A review of nanobody substitutions against a DjlA N-terminal domain-containing protein

The target is a co-chaperone DjlA N-terminal domain-containing protein from Bacteroidota, or possibly one domain of it: MPNNRTNKTIAGYHLLMILSAVDYRIGAEEDAVIRDYIVEEFPFRVNLDKQMDIISNLRHDEWENHFQKMMDDFYDDSTEAERDSLLRFAIKLSAADNVITKEENYYLNLLFNAWKPE

The starting binder is a nanobody (VHH) of 125 residues: EVQLVESGGGLVQPGGSLRLSCAASGFTISSYYMSWVRQAPGKGLEWIGRINSDGSTNYNPSLKSLVTISRDNSKNTLYLQMNSLRAEDTATYYCAKINPKPSEYYPGPVGFEYWGQGTTVTVSS

Computed backbone of the complex, before any changes:
Amino acid sequence: MPNNRTNKTIAGYHLLMILSAVDYRIGAEEDAVIRDYIVEEFPFRVNLDKQMDIISNLRHDEWENHFQKMMDDFYDDSTEAERDSLLRFAIKLSAADNVITKEENYYLNLLFNAWKPE
Amino acid sequence: EVQLVESGGGLVQPGGSLRLSCAASGFTISSYYMSWVRQAPGKGLEWIGRINSDGSTNYNPSLKSLVTISRDNSKNTLYLQMNSLRAEDTATYYCAKINPKPSEYYPGPVGFEYWGQGTTVTVSS
């Protein structure tokens, strides 16, 4: 049976890339920054070029379902500390110029509501 | 039902001042962080600042000298005072209800749960 669960490194990359490129596309500069974070924080060797291609080929109407799957897969393979680290990094990227899109806020809220302790 | 209604927008000359209001219903504004954001045509939502549940404020550093956020808890109403207005301040202004846990734990413009329809400010001579 093929692997039906995405590991936290791939899932984390997908989450950050969608959050960074919610408007149009994934930029090379943002990709490089995200890759540096992912490699430093989650040292599982993966082919991120293949993953960037997968993300780039998603239709915009597929993003939410894909994002929710990646949230679930990351949660299942990660610790609370790792989820906290990814949220802080995502917010740091989003707040760099104190501007956020409505769509980016929506996706951050999805993560926050799914992963927050009650 | 949670509802936020912004008002007080309009046409103002450069150098002018304007006070925006945000009437809240369905929740008590002093129990949450509240924020003002604005969206210029073709731009994203720019964070102006927030007022925390304890009444303290935080502002976007680029706007800090121009704006003051306040509230009247007896009227359940949030205010944004803007001074020395410039053409680049032309935007739709929104108030937002903020989940205080994300704002305390993850500093930045996060946790926007609900916002109103906005009020439009046009700065033009």

The site combines a loop, target Asn98 to Thr101, with the helices on either side. The binder's framework lies along the loop, where binder Leu45 and Trp47 form backbone hydrogen bonds with target Ile100 and Asn98, respectively. CDR3, the binder's third hypervariable loop, covers a helical surface that includes the nonpolar target residues Ile91, Ala95 and Phe112 and the polar Asn105 and Asn109.

Numbering is sequential along each chain and follows no antibody scheme. Nothing here comes from measurement; all structures and outcomes are predictions. Each mutant is made from and compared with the template, meaning the best design so far.

As long as glycine 111 to tyrosine is included, the binder is predicted to underperform the template by a wide margin. Binder Gly111, in CDR3, only grazes target Asn105 and Asn109, and the mutant has no reliable placement on the target. There may be no room for a ring where the loop runs so near the helix. Glycine stays.

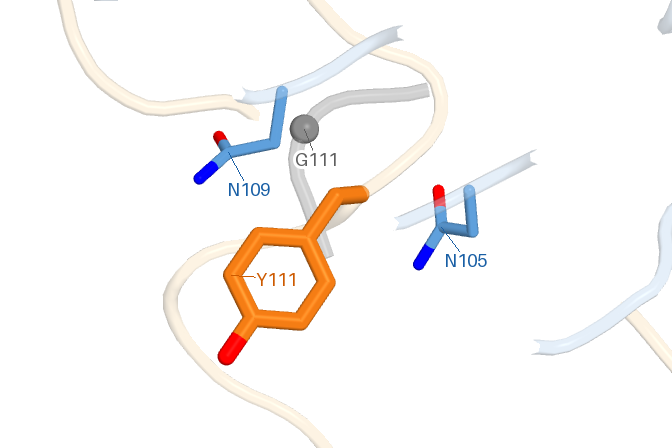
Glycine 111 to tyrosine beside target Asn105 and Asn109, with the old residue in gray, the new side chain in orange and target residues in blue. In every panel, a dashed line is a polar contact in that particular model; the text follows the consensus of the predictions, so the two can differ.

For predicted binding to the target, phenylalanine 112 to glycine is severely detrimental. Binder Phe112 rests against target Ile100 and Asn105, while its backbone hydrogen-bonds to Asn105 and Asn109. Glycine could in principle keep those bonds, yet no convincing complex emerges. Losing the ring probably removes packing and loosens this end of CDR3, and the substitution is dropped.

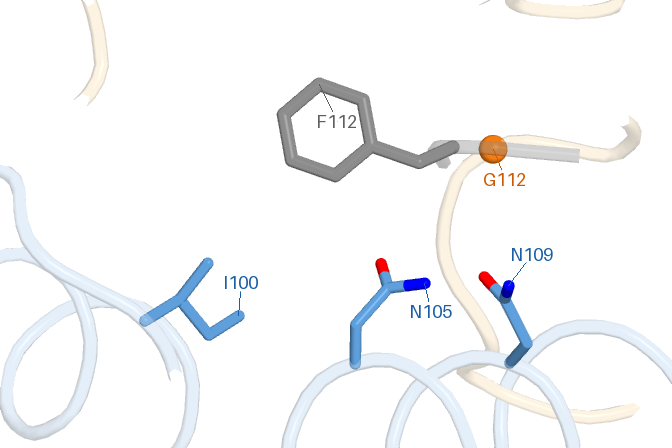
Phenylalanine 112 to glycine, with target Ile100, Asn105 and Asn109.

In the mutant valine 110 to serine, computed target binding is greatly diminished. Binder Val110 gives CDR3 a nonpolar contact with target Ile91, whereas the serine mutant's position on the target is uncertain. A small hydroxyl-bearing side chain is likely a poor cover for this hydrophobic surface. The template keeps valine.

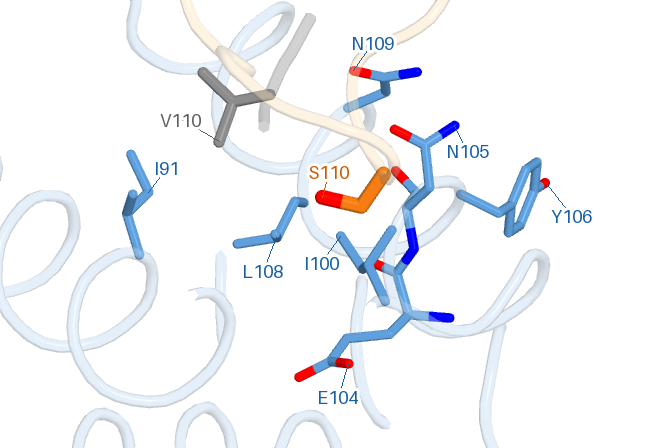
Valine 110 to serine, among target residues including Ile91, Ile100, Asn105 and Leu108.

For proline 109 to phenylalanine, the predicted effect on binding is strongly unfavorable. Binder Pro109, also in CDR3, sits against target Ala95. With phenylalanine the complex is too poorly defined to read contacts from. The cause could be excess bulk, loss of proline's backbone constraint, or both, and proline is retained.

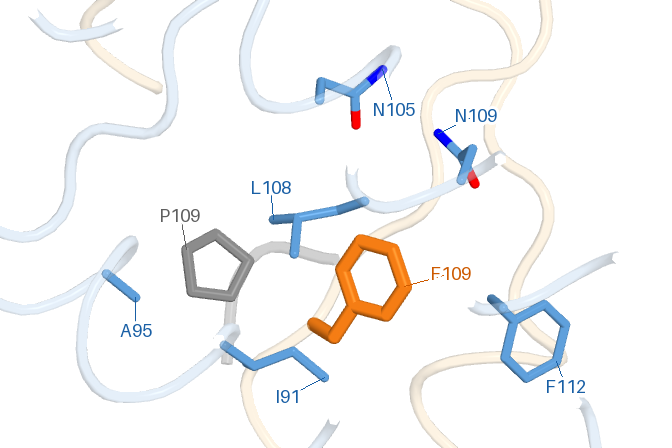
Proline 109 to phenylalanine, with target Ile91, Ala95, Leu108 and nearby residues.

Modelling phenylalanine 112 to tyrosine gives greatly improved binding to the target. Binder Tyr112 does what phenylalanine does, lying against target Ile100 and Asn105 with backbone hydrogen bonds to Asn105 and Asn109. The contacts therefore do not explain the gain, though a ring with a polar tip may suit these partly polar surroundings. This mutant becomes the template.

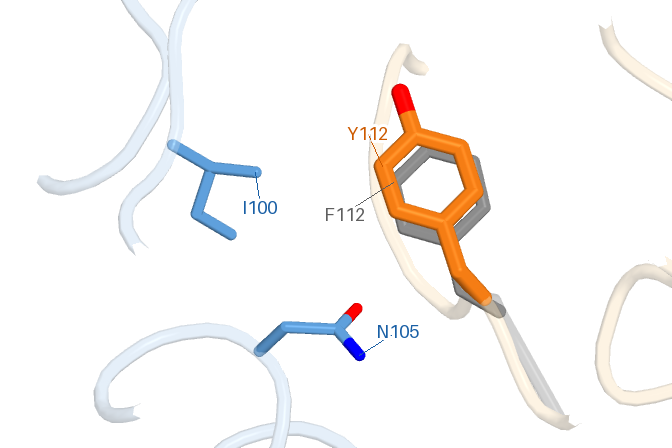
Phenylalanine 112 to tyrosine, beside target Ile100 and Asn105.

It would seem that proline 109 to valine leaves predicted affinity far lower. In this template, binder Pro109 touches target Asn98 as well as Ala95, but the valine mutant finds no dependable fit. Valine is nonpolar and close to proline in size, so bulk alone is an unlikely explanation. Proline, which stays, may hold CDR3 in the turn that this surface requires.

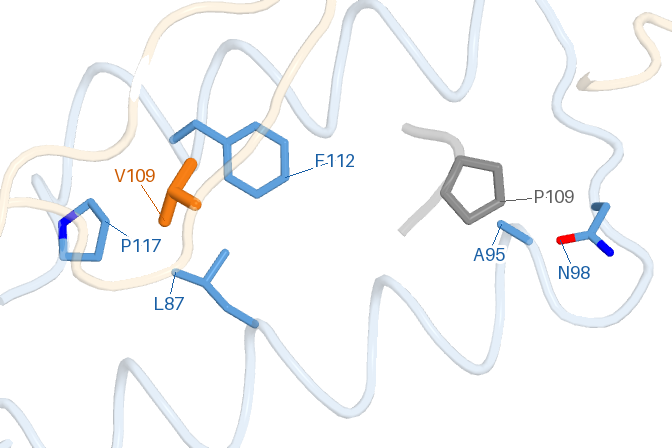
Proline 109 to valine, with target residues including Ala95 and Asn98.

With tyrosine 112 to arginine included, the binder is expected to fall far short of the template. Binder Tyr112 lays a ring against target Ile100 and Asn105, and with arginine the binder cannot be placed with confidence. A flexible, charged side chain presumably makes a poor partner for the isoleucine, however large it is. Tyrosine remains.

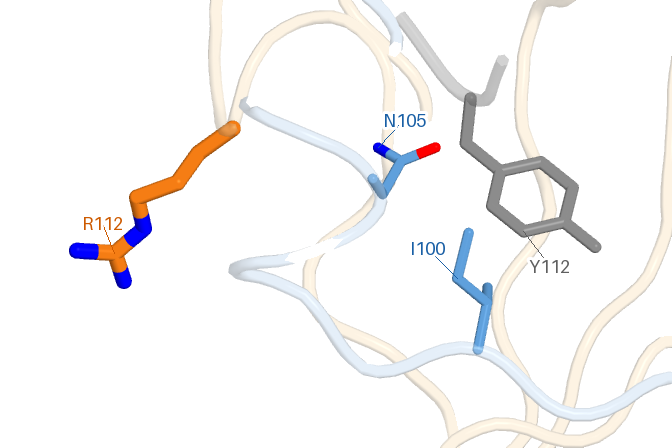
Tyrosine 112 to arginine, beside target Ile100 and Asn105.

For modelled binding, valine 110 to threonine is highly detrimental. Binder Val110 now sits among target Ile91, Ile100, Leu108 and Phe112, all hydrophobic, and the mutant yields no trustworthy complex. Threonine has nearly valine's shape, with a hydroxyl replacing a methyl group. That points to polarity as the problem, since burying a hydroxyl without a partner costs it its bonds to water. Valine is kept.

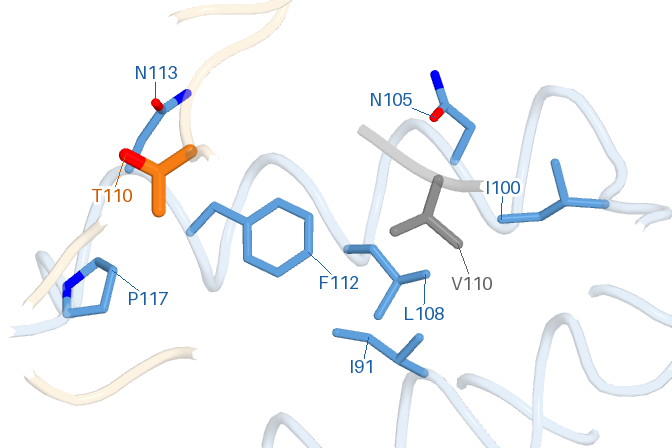
Valine 110 to threonine, among target Ile91, Ile100, Leu108 and Phe112.

The next mutant takes asparagine 99 to tyrosine, and predicted target binding is sharply diminished. Binder Asn99, near the start of CDR3, hydrogen-bonds to target Asn109 and Asn113. The mutant has no well-defined binding geometry. A short amide can both donate and accept hydrogen bonds at close range, which the much longer tyrosine probably cannot reproduce here. The template is unchanged.

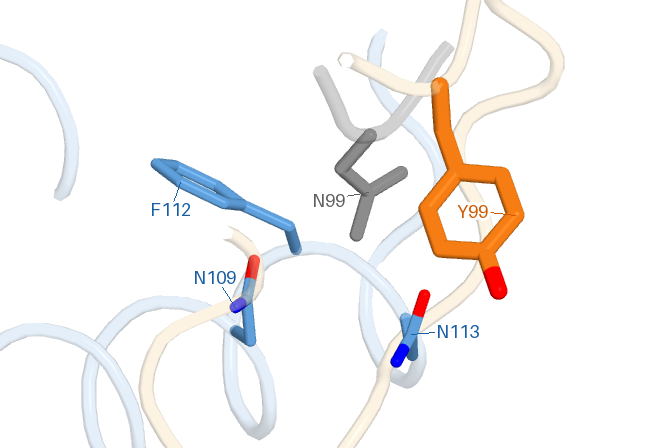
Asparagine 99 to tyrosine, with target Asn109, Phe112 and Asn113.

Glycine 111 to tyrosine, now made alongside binder Tyr112, again has a very unfavorable computed effect on binding. In this template the backbone of binder Gly111 hydrogen-bonds to target Asn105, while the mutant again lacks a credible placement. The same result in both backgrounds suggests that the position needs glycine's small size or its backbone freedom. Glycine is retained.

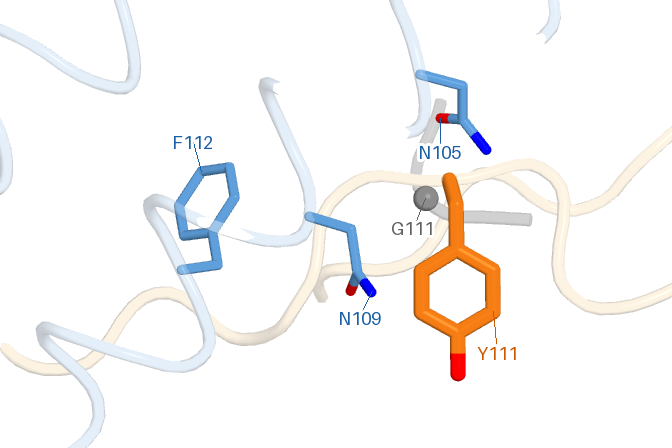
Glycine 111 to tyrosine, with target Asn105, Asn109 and Phe112.

The prediction for tyrosine 106 to threonine is badly impaired binding. Binder Tyr106, in the middle of CDR3, hydrogen-bonds to target Asp84 and leans on Leu87, Arg88 and Ile91. No reliable interface appears with threonine, which also has a hydroxyl but is probably too short to reach across this stretch of helix. The substitution is set aside.

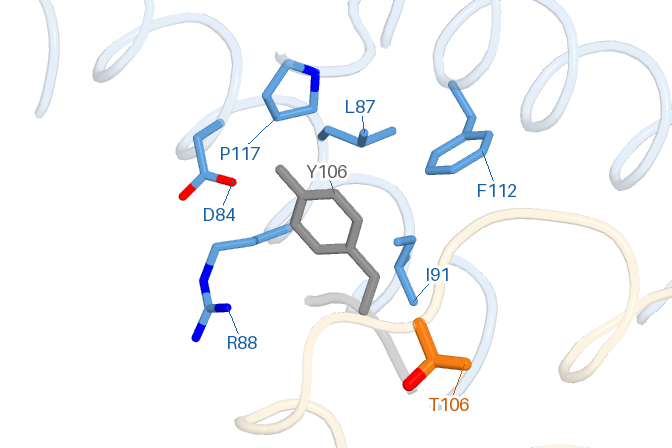
Tyrosine 106 to threonine, with target Asp84, Leu87, Arg88 and Ile91.

Tyrosine 106 to lysine appears to leave modelled affinity much lower. Lysine might in principle replace the hydrogen bond to target Asp84 with a salt bridge, but the mutant settles into no clear arrangement. It lacks the flat ring that meets target Ile91, and its charge may be unwelcome near target Arg88. Tyrosine stays.

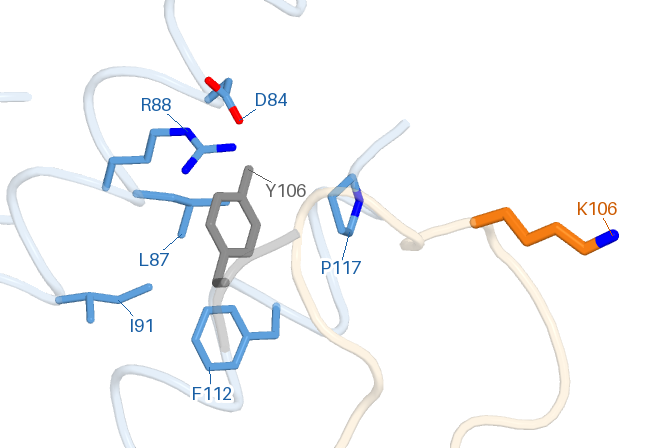
Tyrosine 106 to lysine, with target Asp84, Leu87, Arg88 and Ile91.

When tyrosine 106 to phenylalanine is included, the binder is predicted to track the template closely. Binder Phe106 keeps the contact with target Ile91 and gives up the hydrogen bond to Asp84 and the packing against Leu87 and Arg88. Read alongside threonine and lysine, this suggests that the aromatic ring matters and the hydroxyl is dispensable. With no clear gain, the template keeps tyrosine.

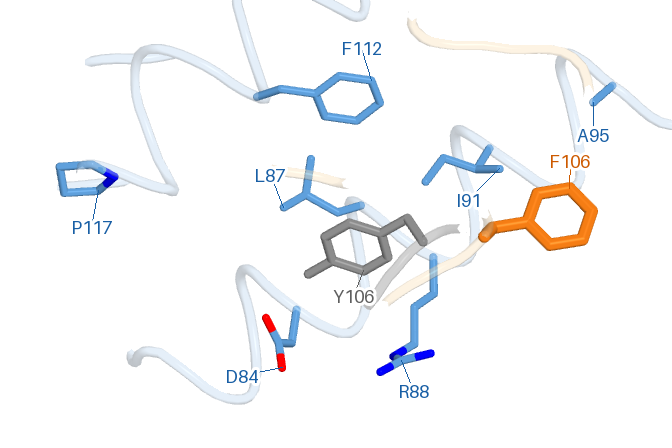
Tyrosine 106 to phenylalanine, with target Asp84, Leu87, Arg88 and Ile91.

For predicted binding to the target, proline 102 to isoleucine is beneficial. Binder Pro102, in CDR3, touches only target Phe112, whereas Ile102 also reaches Leu108 and Asn109. Elsewhere, binder Val110 gains contact with target Ser94 and Ala95. The branched side chain seems to cover the helix more fully, and removing proline may let the loop reseat. This mutant, carrying binder Ile102 and Tyr112, becomes the template.

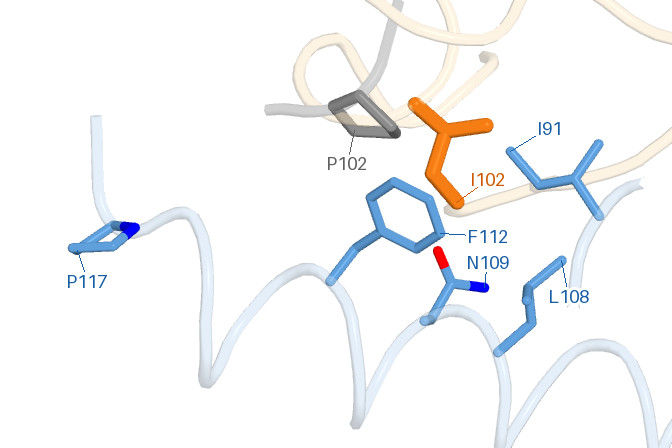
Proline 102 to isoleucine, with target residues including Leu108, Asn109 and Phe112.

In the mutant valine 110 to leucine, expected target binding is diminished. Binder Val110 at this stage contacts target Ser94, Ala95, Ile100 and Leu108. Leucine keeps Ser94 and Ala95 and adds Ile91, but loses Ile100 and Leu108, and a new hydrogen bond from binder Tyr105 to target Lys116 does not make up the difference. The setback is milder than those of serine and threonine on earlier templates, suggesting that nonpolar character matters most and shape next. Valine remains.

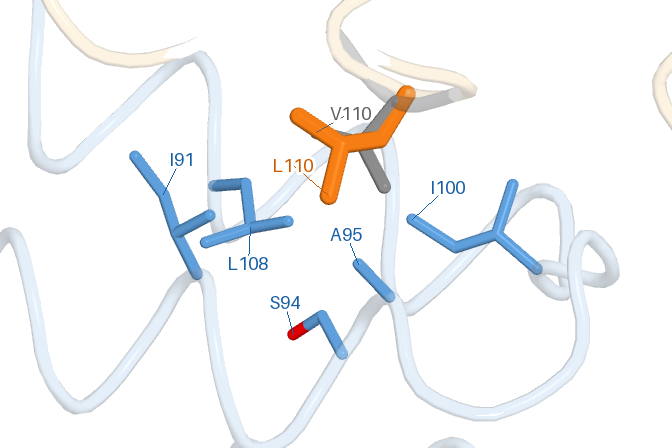
Valine 110 to leucine, among target Ile91, Ser94, Ala95, Ile100 and Leu108.

For tyrosine 105 to arginine, the computed effect on binding is essentially null. Binder Tyr105, in CDR3, has no lasting contact with the target. Arginine forms a salt bridge with target Asp84 and a backbone hydrogen bond to Arg88, but also sits near the positive charges of target Arg88 and Lys116. The rest of the loop shifts: binder Tyr106 gains a hydrogen bond to target Lys116, and binder Pro107 and Val110 meet target Ile91, while binder Ile102 loses target Asn109 and binder Val110 loses target Ser94 and Ala95. Gains and losses plausibly cancel, and the substitution is not carried forward.

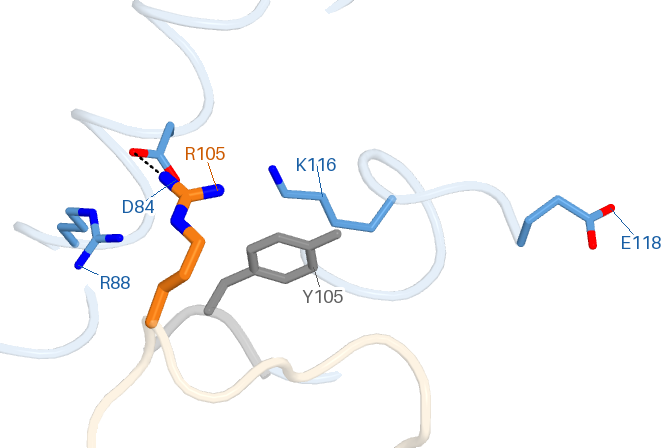
Tyrosine 105 to arginine, with target Asp84, Arg88, Lys116 and Glu118.

Modelling proline 109 to leucine gives heavily impaired binding. Binder Leu109 still touches target Ala95 but loses proline's contact with Asn98, while binder Tyr105 gains a hydrogen bond to target Lys116. So modest a change in contacts hardly explains so large a drop. As with phenylalanine and valine, the likely loss is proline's compact ring and its hold on the backbone. Proline stays.

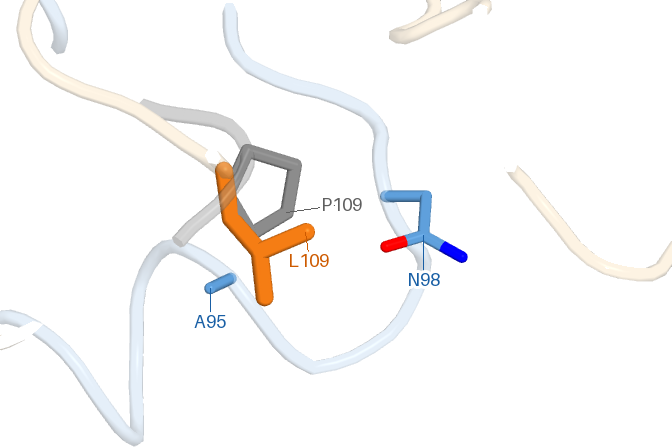
Proline 109 to leucine, beside target Ala95 and Asn98.

It would seem that tyrosine 112 to isoleucine leaves predicted affinity lower. Binder Ile112 preserves the backbone hydrogen bonds to target Asn105 and Asn109 but loses the packing against Ile100 and Asn105. It costs less than glycine or arginine does on earlier templates, so nonpolar bulk may do part of the job, with a ring needed to complete it. The template keeps tyrosine.

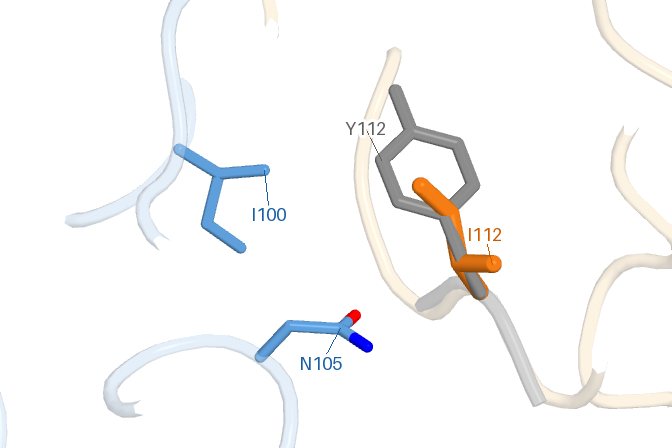
Tyrosine 112 to isoleucine, beside target Ile100 and Asn105.

The best design overall carries proline 102 to isoleucine and phenylalanine 112 to tyrosine. It is predicted to bind far better than the starting nanobody, and its interface is modelled with confidence. Its sequence is: EVQLVESGGGLVQPGGSLRLSCAASGFTISSYYMSWVRQAPGKGLEWIGRINSDGSTNYNPSLKSLVTISRDNSKNTLYLQMNSLRAEDTATYYCAKINPKISEYYPGPVGYEYWGQGTTVTVSS

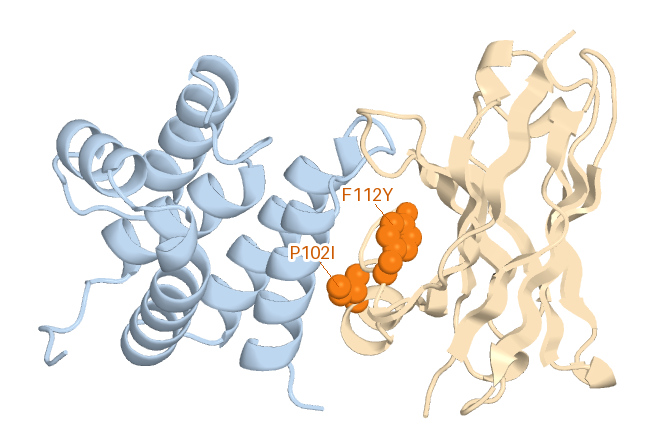
The whole final complex, with the target in pale blue, the binder in pale orange and the side chains of binder Ile102 and Tyr112 as orange spheres.

Against this target, the predictions favor a CDR3 that lays well-fitted nonpolar side chains on the helices. At binder position 102, isoleucine is preferred to proline against target Leu108, Asn109 and Phe112. Binder position 110 is best served by valine, which reaches target Ile100 and Leu108. Aromatic rings suit binder position 106, where tyrosine or phenylalanine meets target Ile91, and position 112, where tyrosine is the best of those tried against target Ile100 and Asn105.

They also favor keeping binder Pro109 beside target Ala95 and Asn98, and keeping the hydrogen bonds to the target's helical asparagines, made by the side chain of binder Asn99 and the backbone of Gly111 and Tyr112. In the final model, binder Lys101 contacts target Phe112, Lys116 and Pro117, and binder framework residues Leu45, Glu46, Trp47, Asn60 and Trp115 hold the target's loop and adjoining Lys102. Those lysine and framework positions are untested, so their preferences are unknown.

The predictions argue against polar side chains or the longer leucine at binder position 110, a bulky ring at 99 or 111, replacing the proline at 109, and giving up the aromatic ring at 106 or 112. Polar contacts with target Asp84 appear to count for little in these mutants, since neither losing a hydrogen bond to it nor gaining a salt bridge comes with a clear change in predicted binding.